Q: What is the target, and where does the binder sit?

A: It is an HTH hxlR-type domain-containing protein from Pseudomonadota, possibly one domain of a longer chain. The binder, a 116-residue nanobody, sits against helical surfaces and a loop near the target's C-terminus. All structures and effects here are computed by structure prediction, not measured.

Q: These are the starting sequences, each numbered sequentially rather than by an antibody scheme.

Target: MRDLPKRPPLDPCPIEEVIAVVGGKWKARILLFLAAGPVALAGLRAHLPRAAKPVLLKQLAALEADGLVESMAIARGQAQVREYRLSADGKALVEHLALLLPWALPRLRARGEDWTAPDVPGQTTGLLIPA

Nanobody: QVQLQESGGGLVQPGGSLRLSCAASGDVSRLLAVGWYRQSPGKQRELVATIFSSGRKIHVYSVKGRFTISRENAKNAWYLQMNSLKPEDTGVYYCHAITLNFTQSWGQGTQVTVSS

The two are predicted to dock like this:
Amino acid sequence: MRDLPKRPPLDPCPIEEVIAVVGGKWKARILLFLAAGPVALAGLRAHLPRAAKPVLLKQLAALEADGLVESMAIARGQAQVREYRLSADGKALVEHLALLLPWALPRLRARGEDWTAPDVPGQTTGLLIPA
Amino acid sequence: QVQLQESGGGLVQPGGSLRLSCAASGDVSRLLAVGWYRQSPGKQRELVATIFSSGRKIHVYSVKGRFTISRENAKNAWYLQMNSLKPEDTGVYYCHAITLNFTQSWGQGTQVTVSS
């Protein structure tokens, strides 16, 4: 028999749901990196070199279980490579998270904590914006 | 770096209309979102509306049904059509852009004044 929770469950909170699905050291970073398009595990490892491979795979599995990331085996020559991408729900979440940047970035600067966005390979988003 | 330049502000009477324009230049190939913020005297800058590269739009409650954000892909331009303007819409309107690698850029702002 599975035991009851150690303390009474709280009422549902929409903000706690967001925190639960993006929380931790790596999940938000993975989601933001995938905003630019699908990547193989090697690309994620190059972007997040301080995360061990088993840690990244565990985070990706959790994001898949939450319906935010999808994976697909694709053919690359005679081999297959697993490619990761945002689901439709994951894309919507990342778009909403991006609206927090005007609030968040000044707070980091005020604490002297600069954030430098990593370079991500170019991707056409469907906007007709001249270079 | 993305540079943004707003235009179209001005003085109008209550109930009037204005169309704000935002032209983007520089490294514009990687935009995720373009939107409008406004700042009334003595207040913080607040969101008005955003359009994402996906085409999805967000309008805050106070302008819903009165303001419409849109984009013109061929001109690298975004618009805020403001109808049924009220005195509380008075403020400086800023164009804002977010890139796919999550940096941001702001325009210099355009004044909108709604008074009788």

What happens in the first design, with nanobody mutations F52Y + R56Q + F102Y?

A: In CDR2, F52 rests on target E95 and L99, while R56 forms a salt bridge with E95 and a hydrogen bond to target H96. In CDR3, F102 nestles among target L32, A35, V94, A98, L101 and W115. The design ranks far lower, with no reliable placement on the target. Losing the charge pair or pushing a hydroxyl into a nonpolar pocket could each explain it.

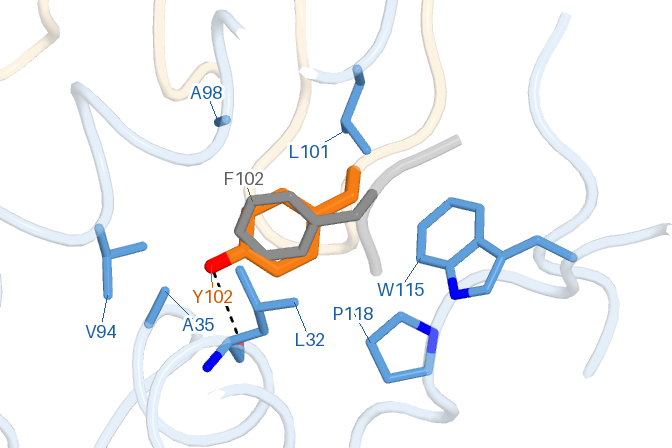
F102Y is shown near target L32, V94, L101 and W115, with the old side chain gray, the new one orange and target residues blue. These views use one predicted model apiece and draw its polar contacts as dashes; the discussion ignores those that don't recur across predictions.

Q: What about R30I?

A: R30, in CDR1, leans on target V120. Predicted binding is about the same, so the starting sequence remains the current lead. Isoleucine also meets V120, suggesting that this contact needs no charge.

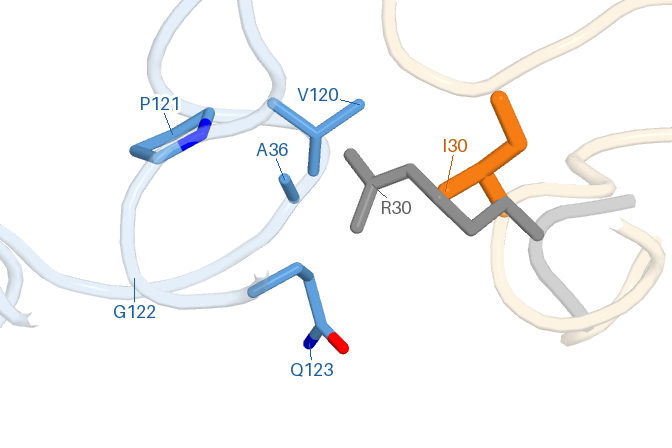
R30I is shown with target V120, P121 and Q123.

Q: How does L31K + R56V + F102L fare?

A: L31 in CDR1 has no consistent contact, R56 pairs with target E95, and F102 occupies the nonpolar pocket. The result is a large predicted loss, without a dependable binding mode. Valine cannot form a salt bridge and leucine may underfill the pocket, but their effects cannot be separated from the lysine's.

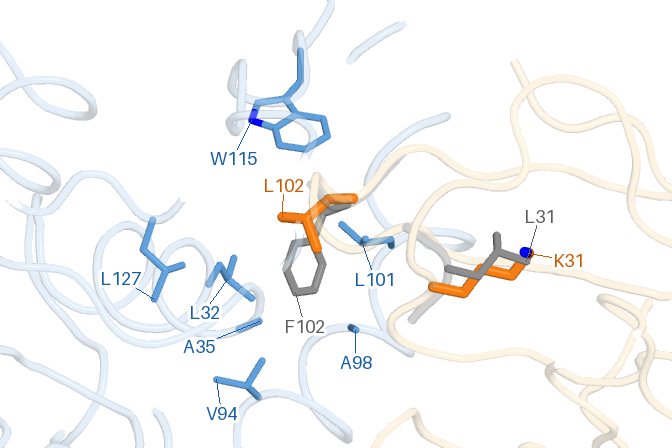
F102L and L31K are shown with target L32, V94, L101 and W115.

Q: And the nanobody's L32->Y?

A: This CDR1 leucine only grazes target E95 and A98. The design is predicted to bind more tightly and becomes the current lead. Tyrosine lies against both residues and hydrogen-bonds to the E95 backbone, while the nanobody shifts and its L100 meets target A36. The ring probably supplies reach and surface, with the hydroxyl anchoring it.

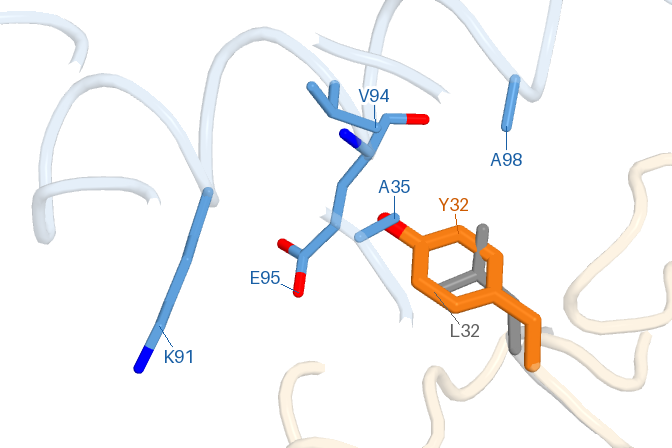
L32Y is shown with target V94, E95 and A98.

Q: What does Q104->L do on that background?

A: Q104, in CDR3, contacts target L105. The mutation is predicted to be harmless, but is not kept. Leucine spreads over target L101, P102 and L105, while the nanobody's F102 loses touch with target V94, so the changes may cancel.

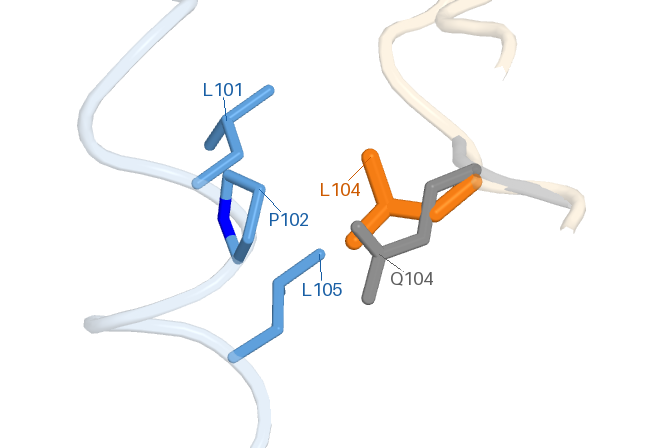
Q104L is shown with target L101, P102 and L105.

Q: What about F52->P + L100->T + N101->T?

A: F52 covers target E95 and L99. In CDR3, L100 touches target A36, and N101 touches A117 and V120. Predicted binding is much weaker, and no convincing complex emerges. Proline removes a ring and may distort CDR2, while the threonines may reshape CDR3; any of these could be responsible.

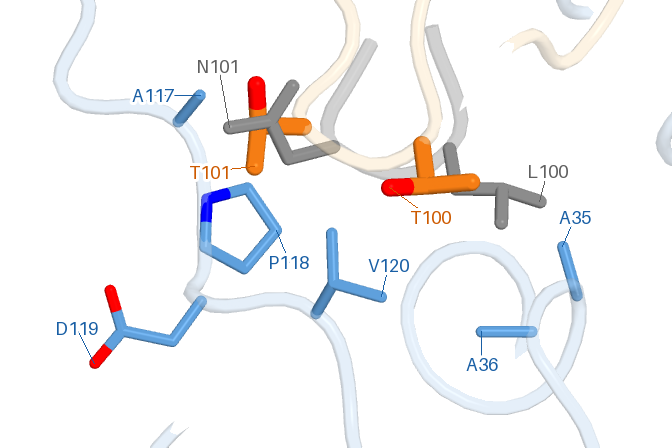
N101T and L100T are laid onto the earlier design's pose, near target A36, A117 and V120.

Q: Does S29->F matter?

A: S29, in CDR1, makes no lasting contact. The design ranks about level with the current lead, which stays. The ring merely brushes target T124, probably too lightly to matter.

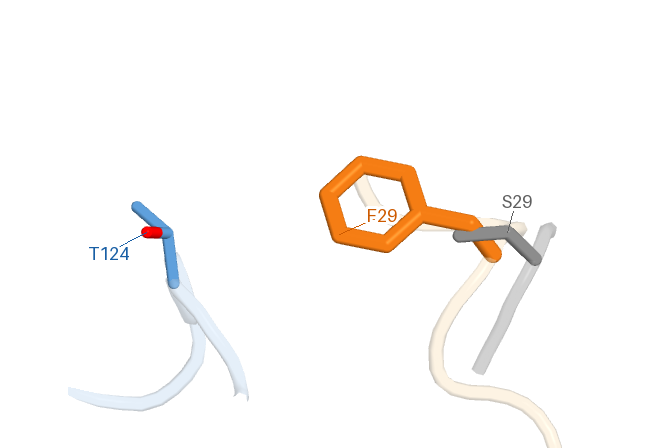
S29F is shown with target T124.

Q: And S29->F + Y32->M + N101->G together?

A: S29 is free of the target, Y32 holds target E95 and A98, and N101 rests on A117 and V120. This design is predicted to bind more weakly. F29 finds no stable partner, M32 touches target V94 instead, and G101 only skims the target's loop. The nanobody's F102 also loses target A35. The missing tyrosine hydrogen bond is a plausible cause, though glycine could also loosen CDR3.

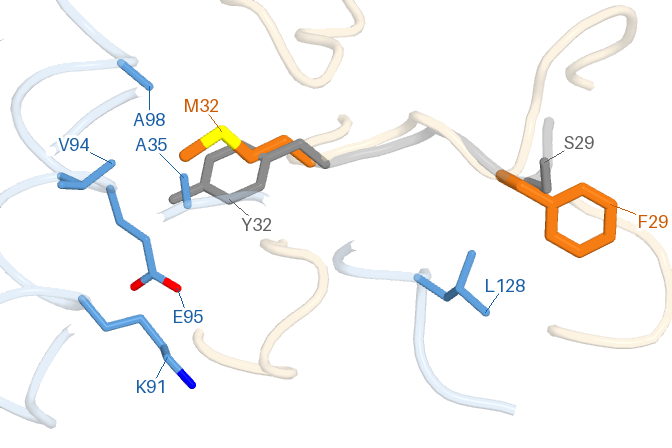
Y32M and S29F are shown with target V94, E95 and A98.

Q: How about S29->F + R30->L + Q104->D?

A: S29 has no regular partner, R30 meets target V120, and Q104 meets L105. The combination brings a predicted gain, and the current lead takes on all three mutations. F29 makes no steady contact, L30 keeps V120, and D104 keeps L105 while adding a salt bridge to target R109. That charge pair is an appealing explanation, but no design tests it alone.

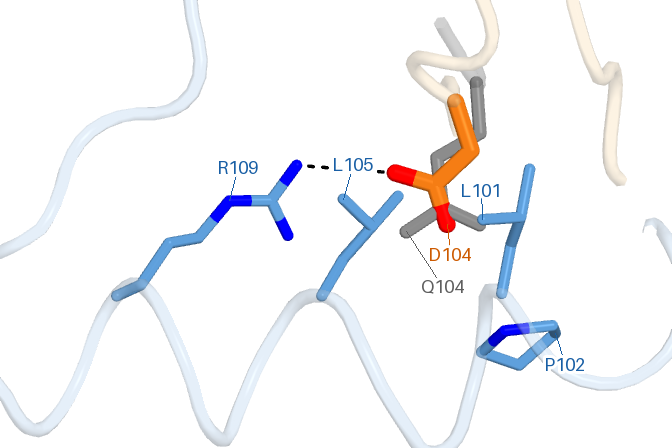
Q104D is shown with target L105 and R109.

Q: What happens with Y32->D?

A: Y32 lies on target E95 and A98 and hydrogen-bonds to the E95 backbone. The mutation is predicted to be very harmful, leaving the nanobody without a well-defined position. Aspartate probably falls short of those contacts and brings a negative charge close to the acidic E95.

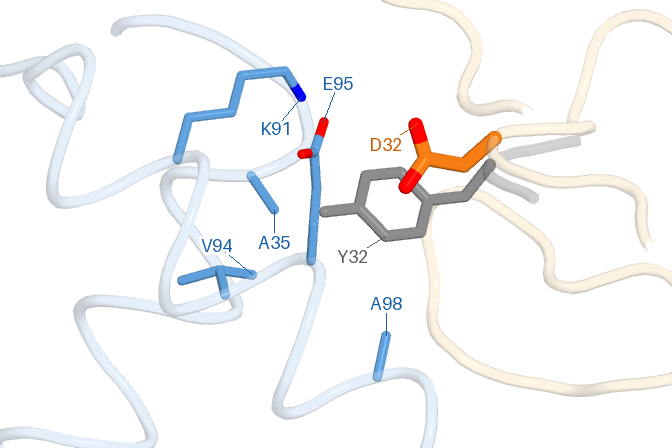
Y32D is shown with target V94, E95 and A98.

Q: And F29->Y + V34->L + F52->L?

A: Neither F29 nor V34, both in CDR1, contacts the target steadily, while F52 sits on target E95 and L99. The design ranks lower. Y29 grazes target V120 and Q123, L34 finds no partner, and L52 keeps the old ring's neighbours. The nanobody's S53 and the backbone of S54 gain hydrogen bonds to E95, but R56 loses its salt bridge and I98 loses target L101. Those losses may outweigh the additions, with no single mutation clearly to blame.

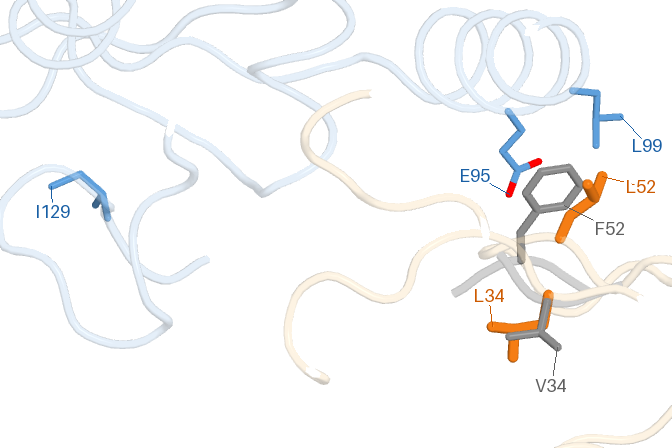
F52L and V34L are shown with target E95, L99 and I129.

Q: What does N101->S do?

A: In the current lead, N101 rests against target A117. Predicted binding is essentially unchanged, and asparagine stays. S101 makes a backbone hydrogen bond to target W115, apparently an even trade.

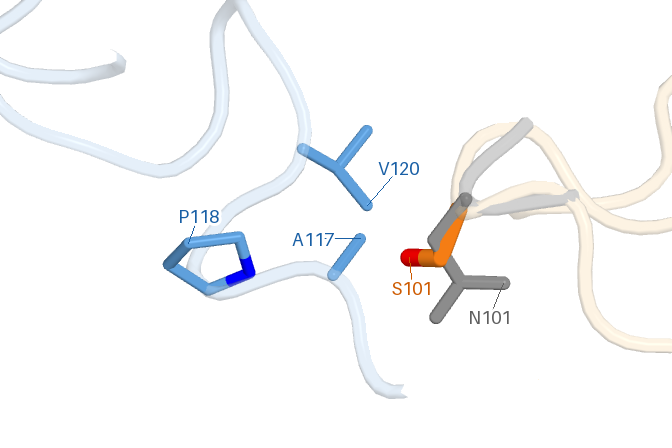
N101S is shown with target A117, P118 and V120.

Q: And N101->F?

A: This replaces the same asparagine beside target A117. There is no clear predicted gain or loss, and the mutation is set aside. The nanobody shifts: F101 meets target P118 and L127, the backbones of F101 and F102 hydrogen-bond to W115, and T103 reaches target T116, but L30 leaves V120. With serine and phenylalanine both tolerated, side-chain size seems unimportant here.

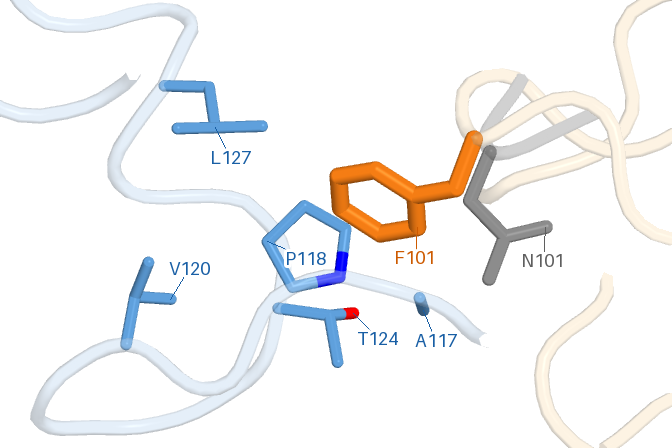
N101F is shown with target A117, P118 and L127.

Q: How does G55->R fare?

A: G55, in CDR2, has no persistent contact. The design ranks about the same and is not adopted. Arginine finds no steady partner either, which likely explains the indifference.

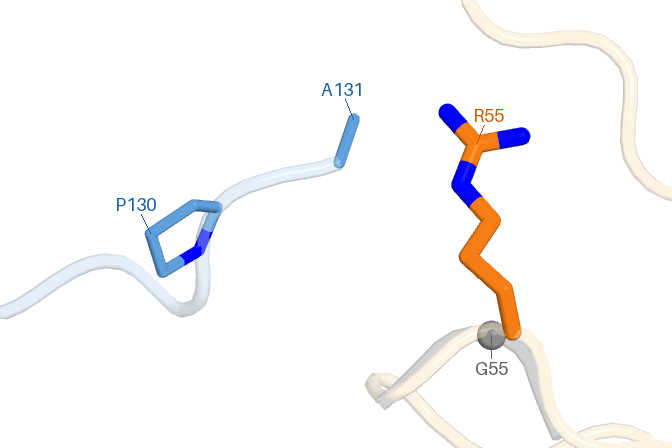
G55R is shown with target P130 and A131.

Q: What about S54->R + R56->K + T103->S?

A: S54 hydrogen-bonds to target E95, R56 engages E95 and target H96, and T103 in CDR3 touches W115. The predicted loss is large, and the complex has no trustworthy arrangement. Added positive charge might seem to suit E95, but arginine may crowd the serine's place, lysine may not reproduce R56's bonding geometry, and serine offers W115 less surface. The design cannot distinguish these possibilities.

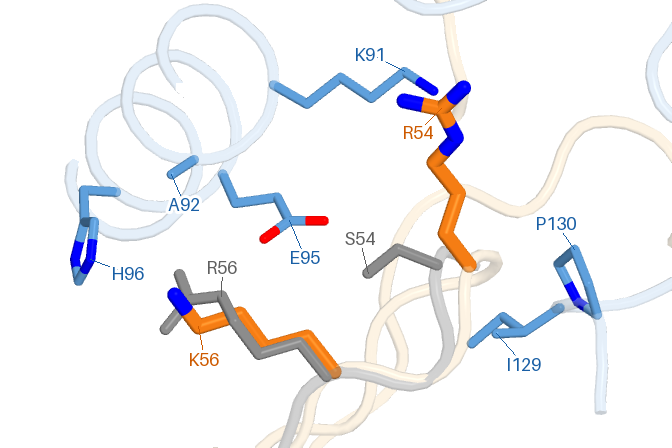
S54R and R56K are laid onto the earlier design's pose, near target E95 and H96.

Q: And Y32->M alone?

A: Y32 starts with its ring on target E95 and A98 and its hydrogen bond to the E95 backbone. Predicted binding is weaker, so tyrosine stays. Methionine just brushes A98. Since leucine and aspartate also rank below tyrosine here, the position seems to want a ring with a hydrogen-bonding tip.

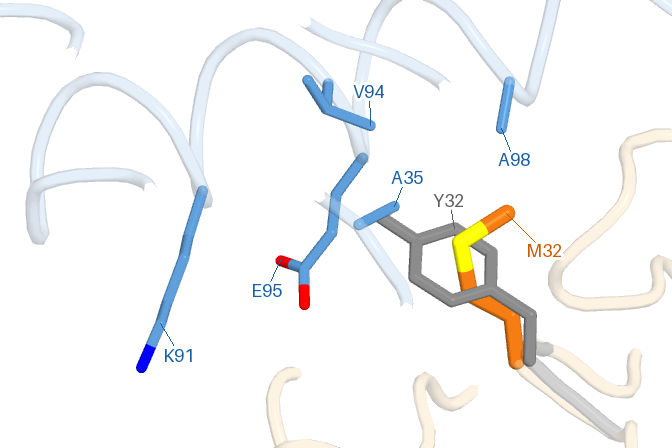
Y32M is shown with target V94, E95 and A98.

Q: What does T103->I do?

A: T103 lies against target W115. The mutation is predicted to be helpful and joins the current lead. Isoleucine touches both W115 and A117, probably suiting this nonpolar patch better than threonine's hydroxyl does. Elsewhere, the nanobody's N101 gives up A117, and R56 settles against target E95 while losing its hydrogen bond to target H96.

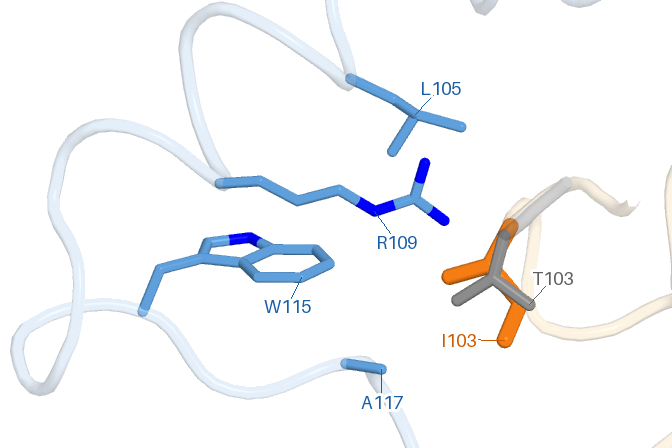
T103I is shown with target W115 and A117.

Q: Which design is best overall?

A: It carries S29->F + R30->L + L32->Y + T103->I + Q104->D. It ranks far higher than the start, although its predicted interface is only moderately confident.

Final nanobody: QVQLQESGGGLVQPGGSLRLSCAASGDVFLLYAVGWYRQSPGKQRELVATIFSSGRKIHVYSVKGRFTISRENAKNAWYLQMNSLKPEDTGVYYCHAITLNFIDSWGQGTQVTVSS

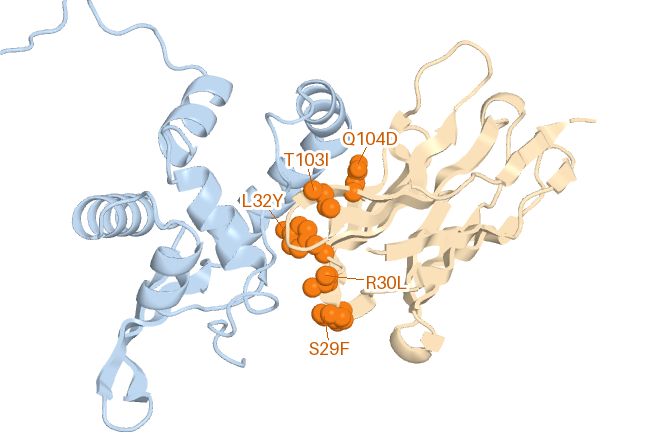
The whole final complex is shown with the target pale blue, the binder pale orange and the side chains that differ from the start as orange spheres.

Q: What does this target want from a binder?

A: The predictions favor a largely nonpolar interface with a few well-placed polar anchors. The nanobody's F102 fills the pocket of target L32, A35, V94, A98 and L101, with its I98 alongside. Its T50 and F52 cover target L99, while its Y37, H96 and W106 meet target P102. Around target E95, the favored arrangement is tyrosine at nanobody position 32, a small hydrogen-bond donor at 54 and arginine at 56.

Single mutations give the clearest support to tyrosine at 32 and to isoleucine at 103, against target W115 and A117. Aspartate at 104 complements target R109, though its benefit is only inferred from a combination. Nanobody positions 29, 30, 55 and 101 tolerate the single substitutions tried, and extra contacts alone do not guarantee a predicted gain.

The predictions argue against methionine and especially aspartate at 32. They also urge caution with F52, R56 and F102: every design that changes any of them ranks lower, though always with other mutations present.